Designing a minibinder against a GCN5-related N-acetyltransferase

The target is a GCN5-related N-acetyltransferase from Cyanophyceae.

Target sequence: MLDLPDQMLTLQTPRLMLRKITIEDAEDIFAYASDPQVTRYTLWDHHQSIQDTYEYLNNIAFKMYRSGRGMKWGIIEKESGKLIGTCSLHTESIHRRAELGYVLAREYWGQGLMTEAAQAAIAFGFHVMHLLRIQAYCAVDNIGSARVLEKSGMQFEGILHNYVFTKNRPWDVKMYAITRSLDFIL

Starting binder: MTRLEQLAALMAEAYRRGDRRAVLILFQAWSNLWAGEKLKAEGSPKDLERAKEMFRNTMRYIELAQEHAGPDPVLDSIYEEVAREVQ

Modelled complex:
């Protein structure tokens, strides 16, 4: 997937276009990444200035593109043309699996948009990346994220205790996954 | 078998023969067709116009797939069906 033209990595959904992120997206990213409610359950703290957003772009988003160990999409809302969030697959190709991650600007919550983006990324993971497993976790009290994962077709697999350490404490998470049999993709 | 299922089967065949470029082109056709069919199901005049744009993209990616890997009667059938949707 690895070394493909950007056009071939763009995903279409009814209301969204998912495309590679560029440096010109910094202001749209900062708008939601600076909202502490958006980052309440993320592994990273809200951005305090646009400089934090540039550091995210250079050290995380663009680094993922260079490494080839996954894909990160900016979520473009078609009507406004605005980047309203991100969706990513972090791959472990030796195990033919990836972890789905996402974030969405608060004003777009509750409209099915995150589920729509996740469904497109999941389809890409199975059909293009040839994965057998796509997993995601959320904090046990993150009801909104759990609903997105369930509506995306994922099955609850269990609670993982002290699975992540961030913001000076450990967190229990719910683990979800969606899988494909080897025969399905062969 | 739906047109989406037919495209998925063609992607699986391309994967088995090692044609990664065909897989990606066919996925673009699949993604646009999926979006177009969901928009058509919504049924508003605005959604129907957006659906036609998605169906035109589907047709373009079917053409590209056949330029790359040669003609395929399943792709011809999908192309003809989708072309009727954009009139």
């Amino acid at each position: 997937m690895l070394d493909l033209p950007d056009q071939m990595l763009t995903l279409q959904t009814p209301r969204l276009m998912l495309r590679k992120i560029t440096i010109e997206d910094a202001e749209d990213i900062f708008a939601y990444a600076s909202d502490p409610q958006v980052t309440r359950y993320t592994l990273w703290d809200h951005h305090q200035s646009i400089q934090d957003t540039y550091e995210y772009l250079n050290n995380i988003a663009f680094k993922m593109y260079r490494s080839g160990r996954g894909m990160k999409w900016g979520i473009i809302e078609k009507e406004s043309g605005k980047l309203i969030g991100t969706c990513s697959l972090h791959t472990e190709s030796i195990h033919r699996r990836a972890e789905l991650g996402y974030v969405l600007a608060r004003e777009y919550w509750g409209q099915g948009l995150m589920t729509e983006a996740a469904q497109a990324a999941i389809a890409f993971g199975f059909h293009v990346m040839h994965l057998l497993r796509i997993q995601a976790y959320c904090a046990v009290d993150n009801i909104g994220s759990a609903r997105v994962l369930e509506k995306s077709g994922m099955q609850f697999e269990g609670i993982l205790h002290n699975y992540v350490f961030t913001k000076n404490r450990p967190w229990d998470v719910k683990m979800y996954a969606i899988t494909r049999s080897l025969d399905f993709i062969l | 078998m739906t047109r989406l299922e037919q495209l998925a089967a063609l992607m699986a065949e391309a994967y088995r023969r090692g044609d990664r470029r065909a897989v990606l082109i066919l996925f673009q056709a699949w993604s646009n067709l999926w979006a177009g069919e969901k928009l058509k199901a919504e049924g508003s005049p605005k959604d129907l116009e957006r659906a036609k744009e998605m169906f035109r993209n589907t047709m373009r990616y079917i053409e590209l797939a056949q330029e790359h890997a040669g003609p395929d009667p399943v792709l011809d059938s999908i192309y003809e069906e989708v072309a009727r949707e954009v009139q």

All structures and outcomes here are computed predictions, and none has been tested experimentally.

Q: The binder's A8 grazes target H127, while its R16 touches target L186 and hydrogen-bonds to that residue's backbone. Would you keep a design with A8S and R16A?

A: Keep it; predicted binding improves, and it becomes the parent for further replacements. S8 hydrogen-bonds to target H127, which binder W30 now also touches, while A16 makes no lasting contact. The new bond may help, but neither replacement is tried alone.

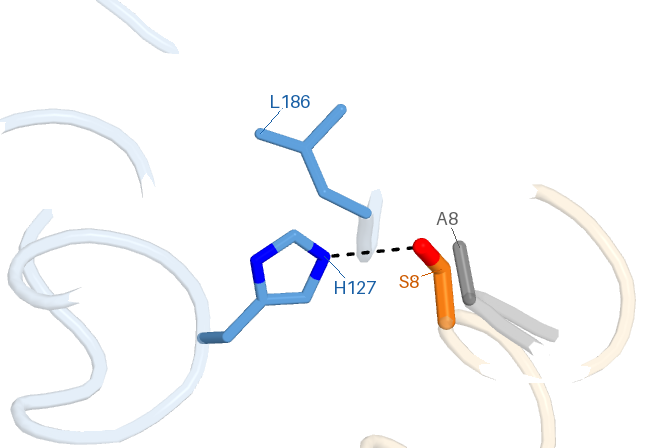
A8S near target H127 and L186, with the old side chain gray, the new one orange and target residues blue. Here and below, any dashes link polar atoms that lie close in one sampled model; the text follows the consensus of the predictions, so the two can differ.

Q: Binder V23 rests against target V128. Does V23Y give better affinity than the parent has?

A: No, predicted affinity is far poorer. The tyrosine reaches target H127 and H130, bonding to the H127 backbone, but the binder shifts and its S8 and M11 lose H127. The ring is probably too large for valine's place.

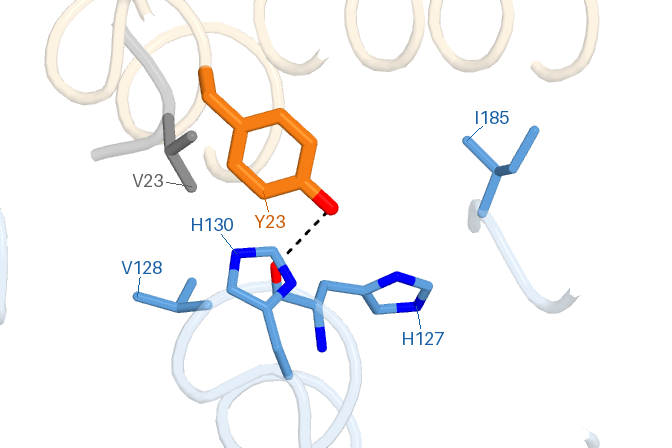
V23Y with target H127, V128, H130 and I185.

Q: Binder Q28 hydrogen-bonds to the backbone of target M8 and T10, and binder W30 lies against target A123 and H127. How would Q28V with W30H change engagement?

A: Modelled engagement weakens greatly. V28 touches target M8, but its side chain cannot form those bonds, and H30 finds no stable partner. Either loss could be responsible.

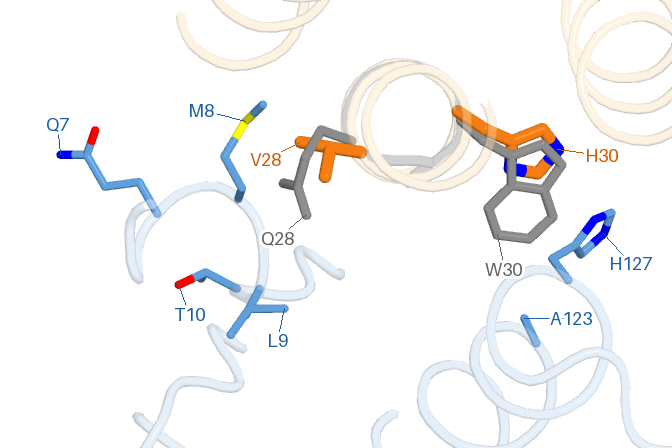
Q28V and W30H with target Q7 through T10, A123 and H127.

Q: M11, in the binder's first helix, leans on target H127. Would you keep M11I or drop it?

A: Keep it; computed binding improves, making this the parent. Isoleucine touches the same histidine, so the contacts do not explain the gain. A less flexible side chain may cost less to hold still.

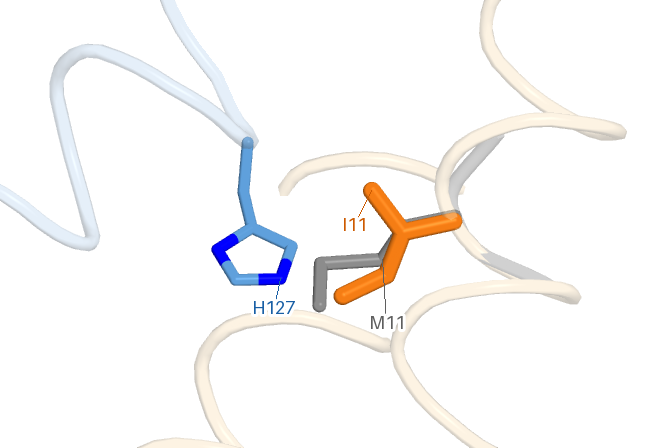
M11I beside target H127.

Q: A35, in the binder's second helix, meets target Q12 and T13. Does A35E improve affinity?

A: No, expected affinity is much poorer. Glutamate touches target T13 and P14, while binder S31 loses its bond to target Q12 and binder F27 leaves target L11. Placing a negative charge near target E116 may be the trouble.

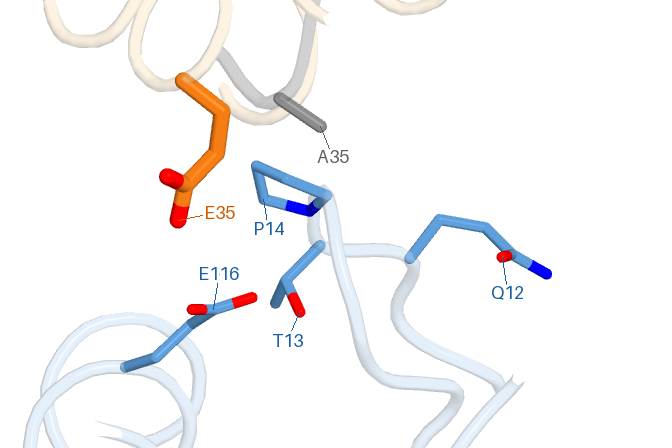
A35E with target Q12, T13, P14 and E116.

Q: Binder A12 only brushes target I185. How would A12Y change engagement?

A: Predicted engagement is about unchanged, so the parent stays. Tyrosine reaches target H130, F184 and I185, but these added contacts around the target's tail apparently offer little net benefit.

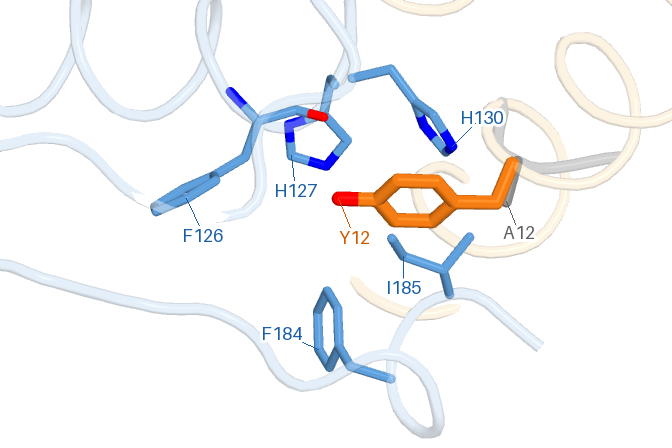
A12Y with target F126, H127, H130, F184 and I185.

Q: Binder K38 lies against target P14. Would you keep K38A or drop it?

A: Either way; modelled binding hardly shifts, and the parent retains lysine. Alanine still touches the proline, suggesting that the long chain and its charge add little.

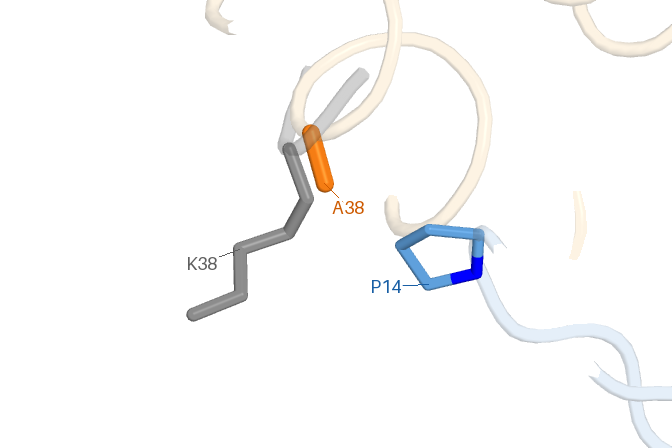
K38A beside target P14.

Q: Binder I11 contacts target H127, and binder L39 contacts target P14. Do I11Y and L39V together give better affinity?

A: No, computed affinity is poorer. V39 keeps the proline contact, while Y11 bonds to the backbone of target H127 and reaches L186. The binder repositions, losing its S8 hydrogen bond and its contacts with target V128 and L11. The bulky ring is a plausible cause, though L39V may contribute.

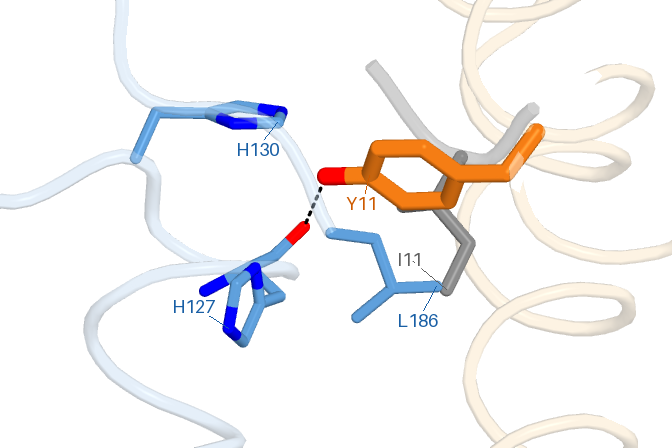
I11Y with target H127, H130 and L186.

Q: Binder A35 still sits against target Q12 and T13. What would A35Y do to engagement?

A: It leaves predicted engagement about level, and alanine stays. Tyrosine touches target T13 and P14 and bonds to the backbone of E116 and A120, but binder S31 loses its bond and binder W34 leaves target T13. Gains and losses may cancel. Size alone therefore seems not to explain the glutamate result.

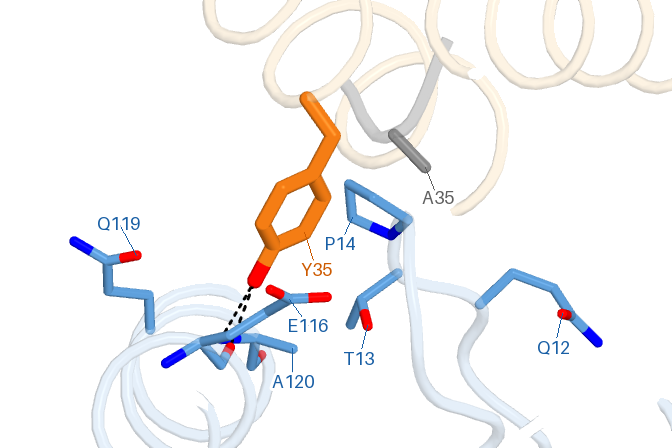
A35Y with target Q12 through P14, E116, Q119 and A120.

Q: Binder I11 touches target H127, and binder A35 touches target Q12 and T13. Would you keep a design combining I11S and A35S?

A: Drop it; predicted binding suffers. S11 only skims target L186, S35 meets target P14, and binder S8 loses its bond to target H127. Removing nonpolar support from that histidine may hurt, but the two effects cannot be separated.

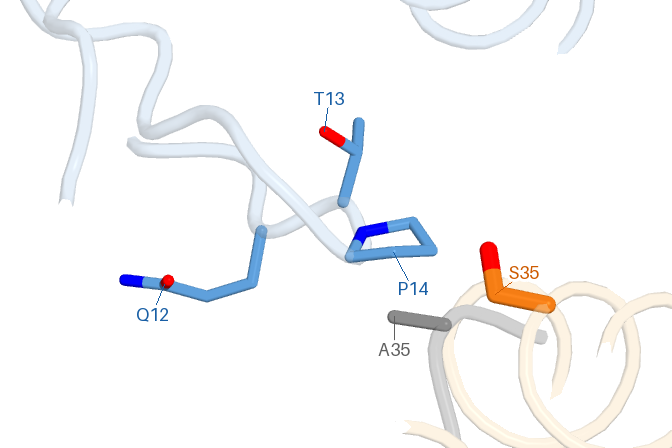
A35S with target Q12, T13 and P14.

Q: Binder Y15 rests on target H130. Does Y15G give better affinity than the parent has?

A: No, expected affinity is about equal, and the parent stands. Glycine all but gives up the contact, which suggests that the ring contributes little.

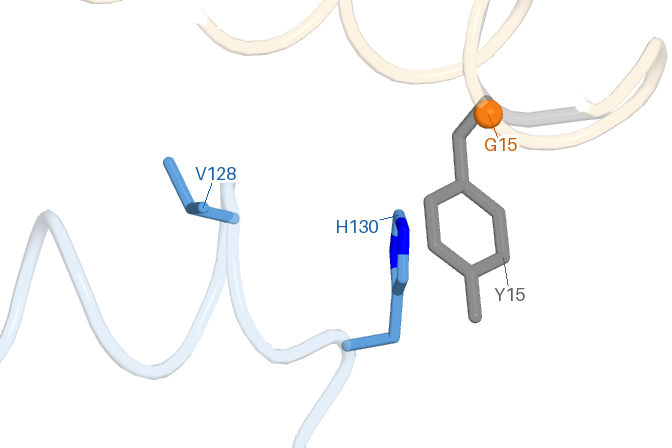
Y15G with target V128 and H130.

Q: Binder S31, midway along the second helix, hydrogen-bonds to the backbone of target Q12. How would S31I change engagement?

A: It strengthens modelled engagement, and this design becomes the parent. Isoleucine trades the bond for contact with target A120, and binder A35 regains target P14. Covering nonpolar surface is probably worth more here than a hydrogen bond that water could also supply.

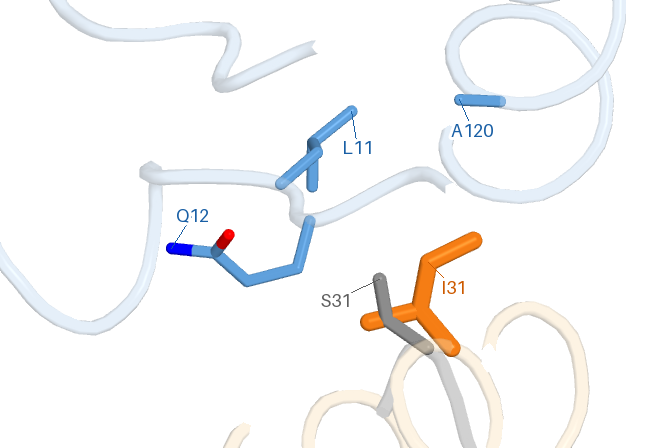
S31I with target L11, Q12 and A120.

Q: Binder W34 spans target T13, P14 and Q119, while Y61, in the binder's third helix, touches target M8. Would you keep W34Y with Y61I?

A: Drop the pair; computed binding suffers. Y34 scarcely reaches target Q119, I61 has no persistent contact, and binder K38 leaves target P14. Both smaller side chains seem to cover less of the target, and either could account for the decline.

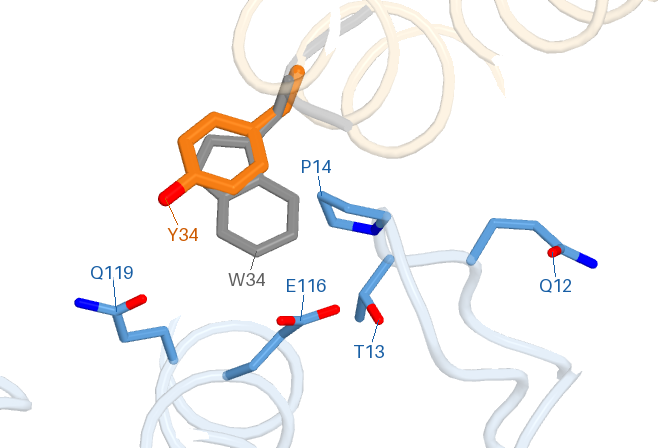
W34Y with target Q12 through P14, E116 and Q119.

Q: Binder N32 sits against target Q12. Does N32L improve affinity?

A: No, predicted affinity is about the same, so asparagine stays. Leucine touches the same glutamine, suggesting that this contact does not need a polar side chain.

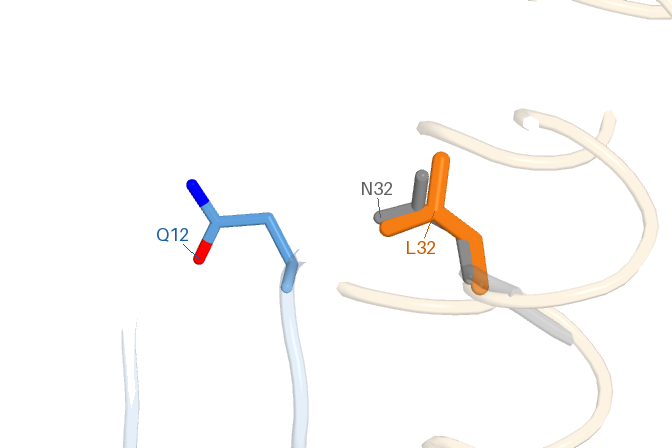
N32L beside target Q12.

Q: Binder Y15 contacts target H130, and binder A35 now meets target T13 and P14. How would Y15F with A35L change engagement?

A: Modelled engagement weakens. Both positions keep their partners, but binder W34 loses target T13 and P14, and binder K38 also loses the proline. Since position 15 tolerates even glycine, leucine disturbing its neighbours is the likelier cause, though it is not tried alone. Unlike tyrosine at 35, it offers no hydrogen bonds in compensation.

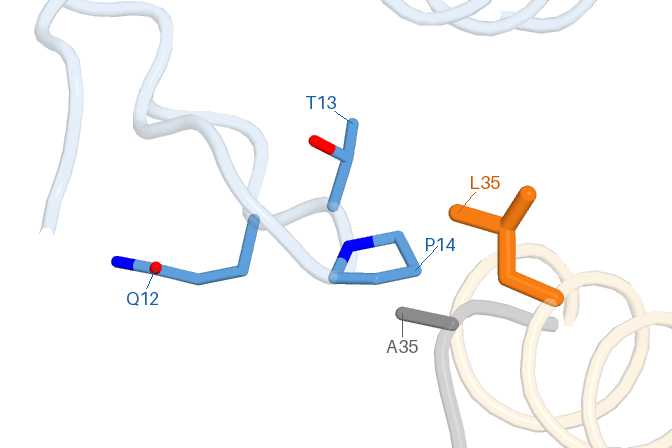
A35L with target Q12, T13 and P14.

The best design overall carries A8S, M11I, R16A and S31I. It is predicted to bind far better than the starting binder, and its interface is modelled with confidence.

Final binder: MTRLEQLSALIAEAYARGDRRAVLILFQAWINLWAGEKLKAEGSPKDLERAKEMFRNTMRYIELAQEHAGPDPVLDSIYEEVAREVQ

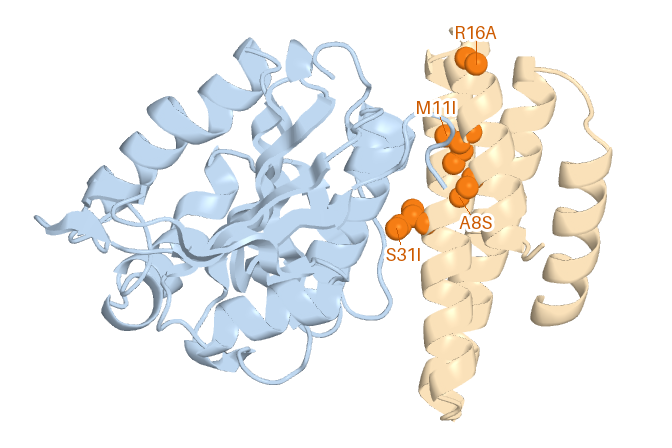
The final complex, with the target pale blue, the binder pale orange and side chains that differ from the start as orange spheres.

The predictions favor a binder whose second helix lays a largely nonpolar face on the target. Binder V23, L24 and F27 gather around target V128, with F27 also reaching target L11, A123, F124 and H127, and isoleucine at 31 covers target A120. Tryptophans at 30 and 34, a backbone-bonding glutamine at 28 and tyrosine at 61 look worth preserving, although the evidence comes from paired replacements. Target H127 appears well served by a small hydrogen-bonding residue at binder position 8 and a compact hydrophobic one at 11. Binder K46 and R50 form salt bridges with target E79, whose value no design tests.

Binder positions 12, 15, 32 and 38 tolerate the single replacements tried. The predictions argue most clearly against tyrosine at 23 and glutamate at 35, where alanine suffices, and more tentatively against very large or small polar side chains at 11. Across these designs, they favor new contacts that leave the existing interface in place.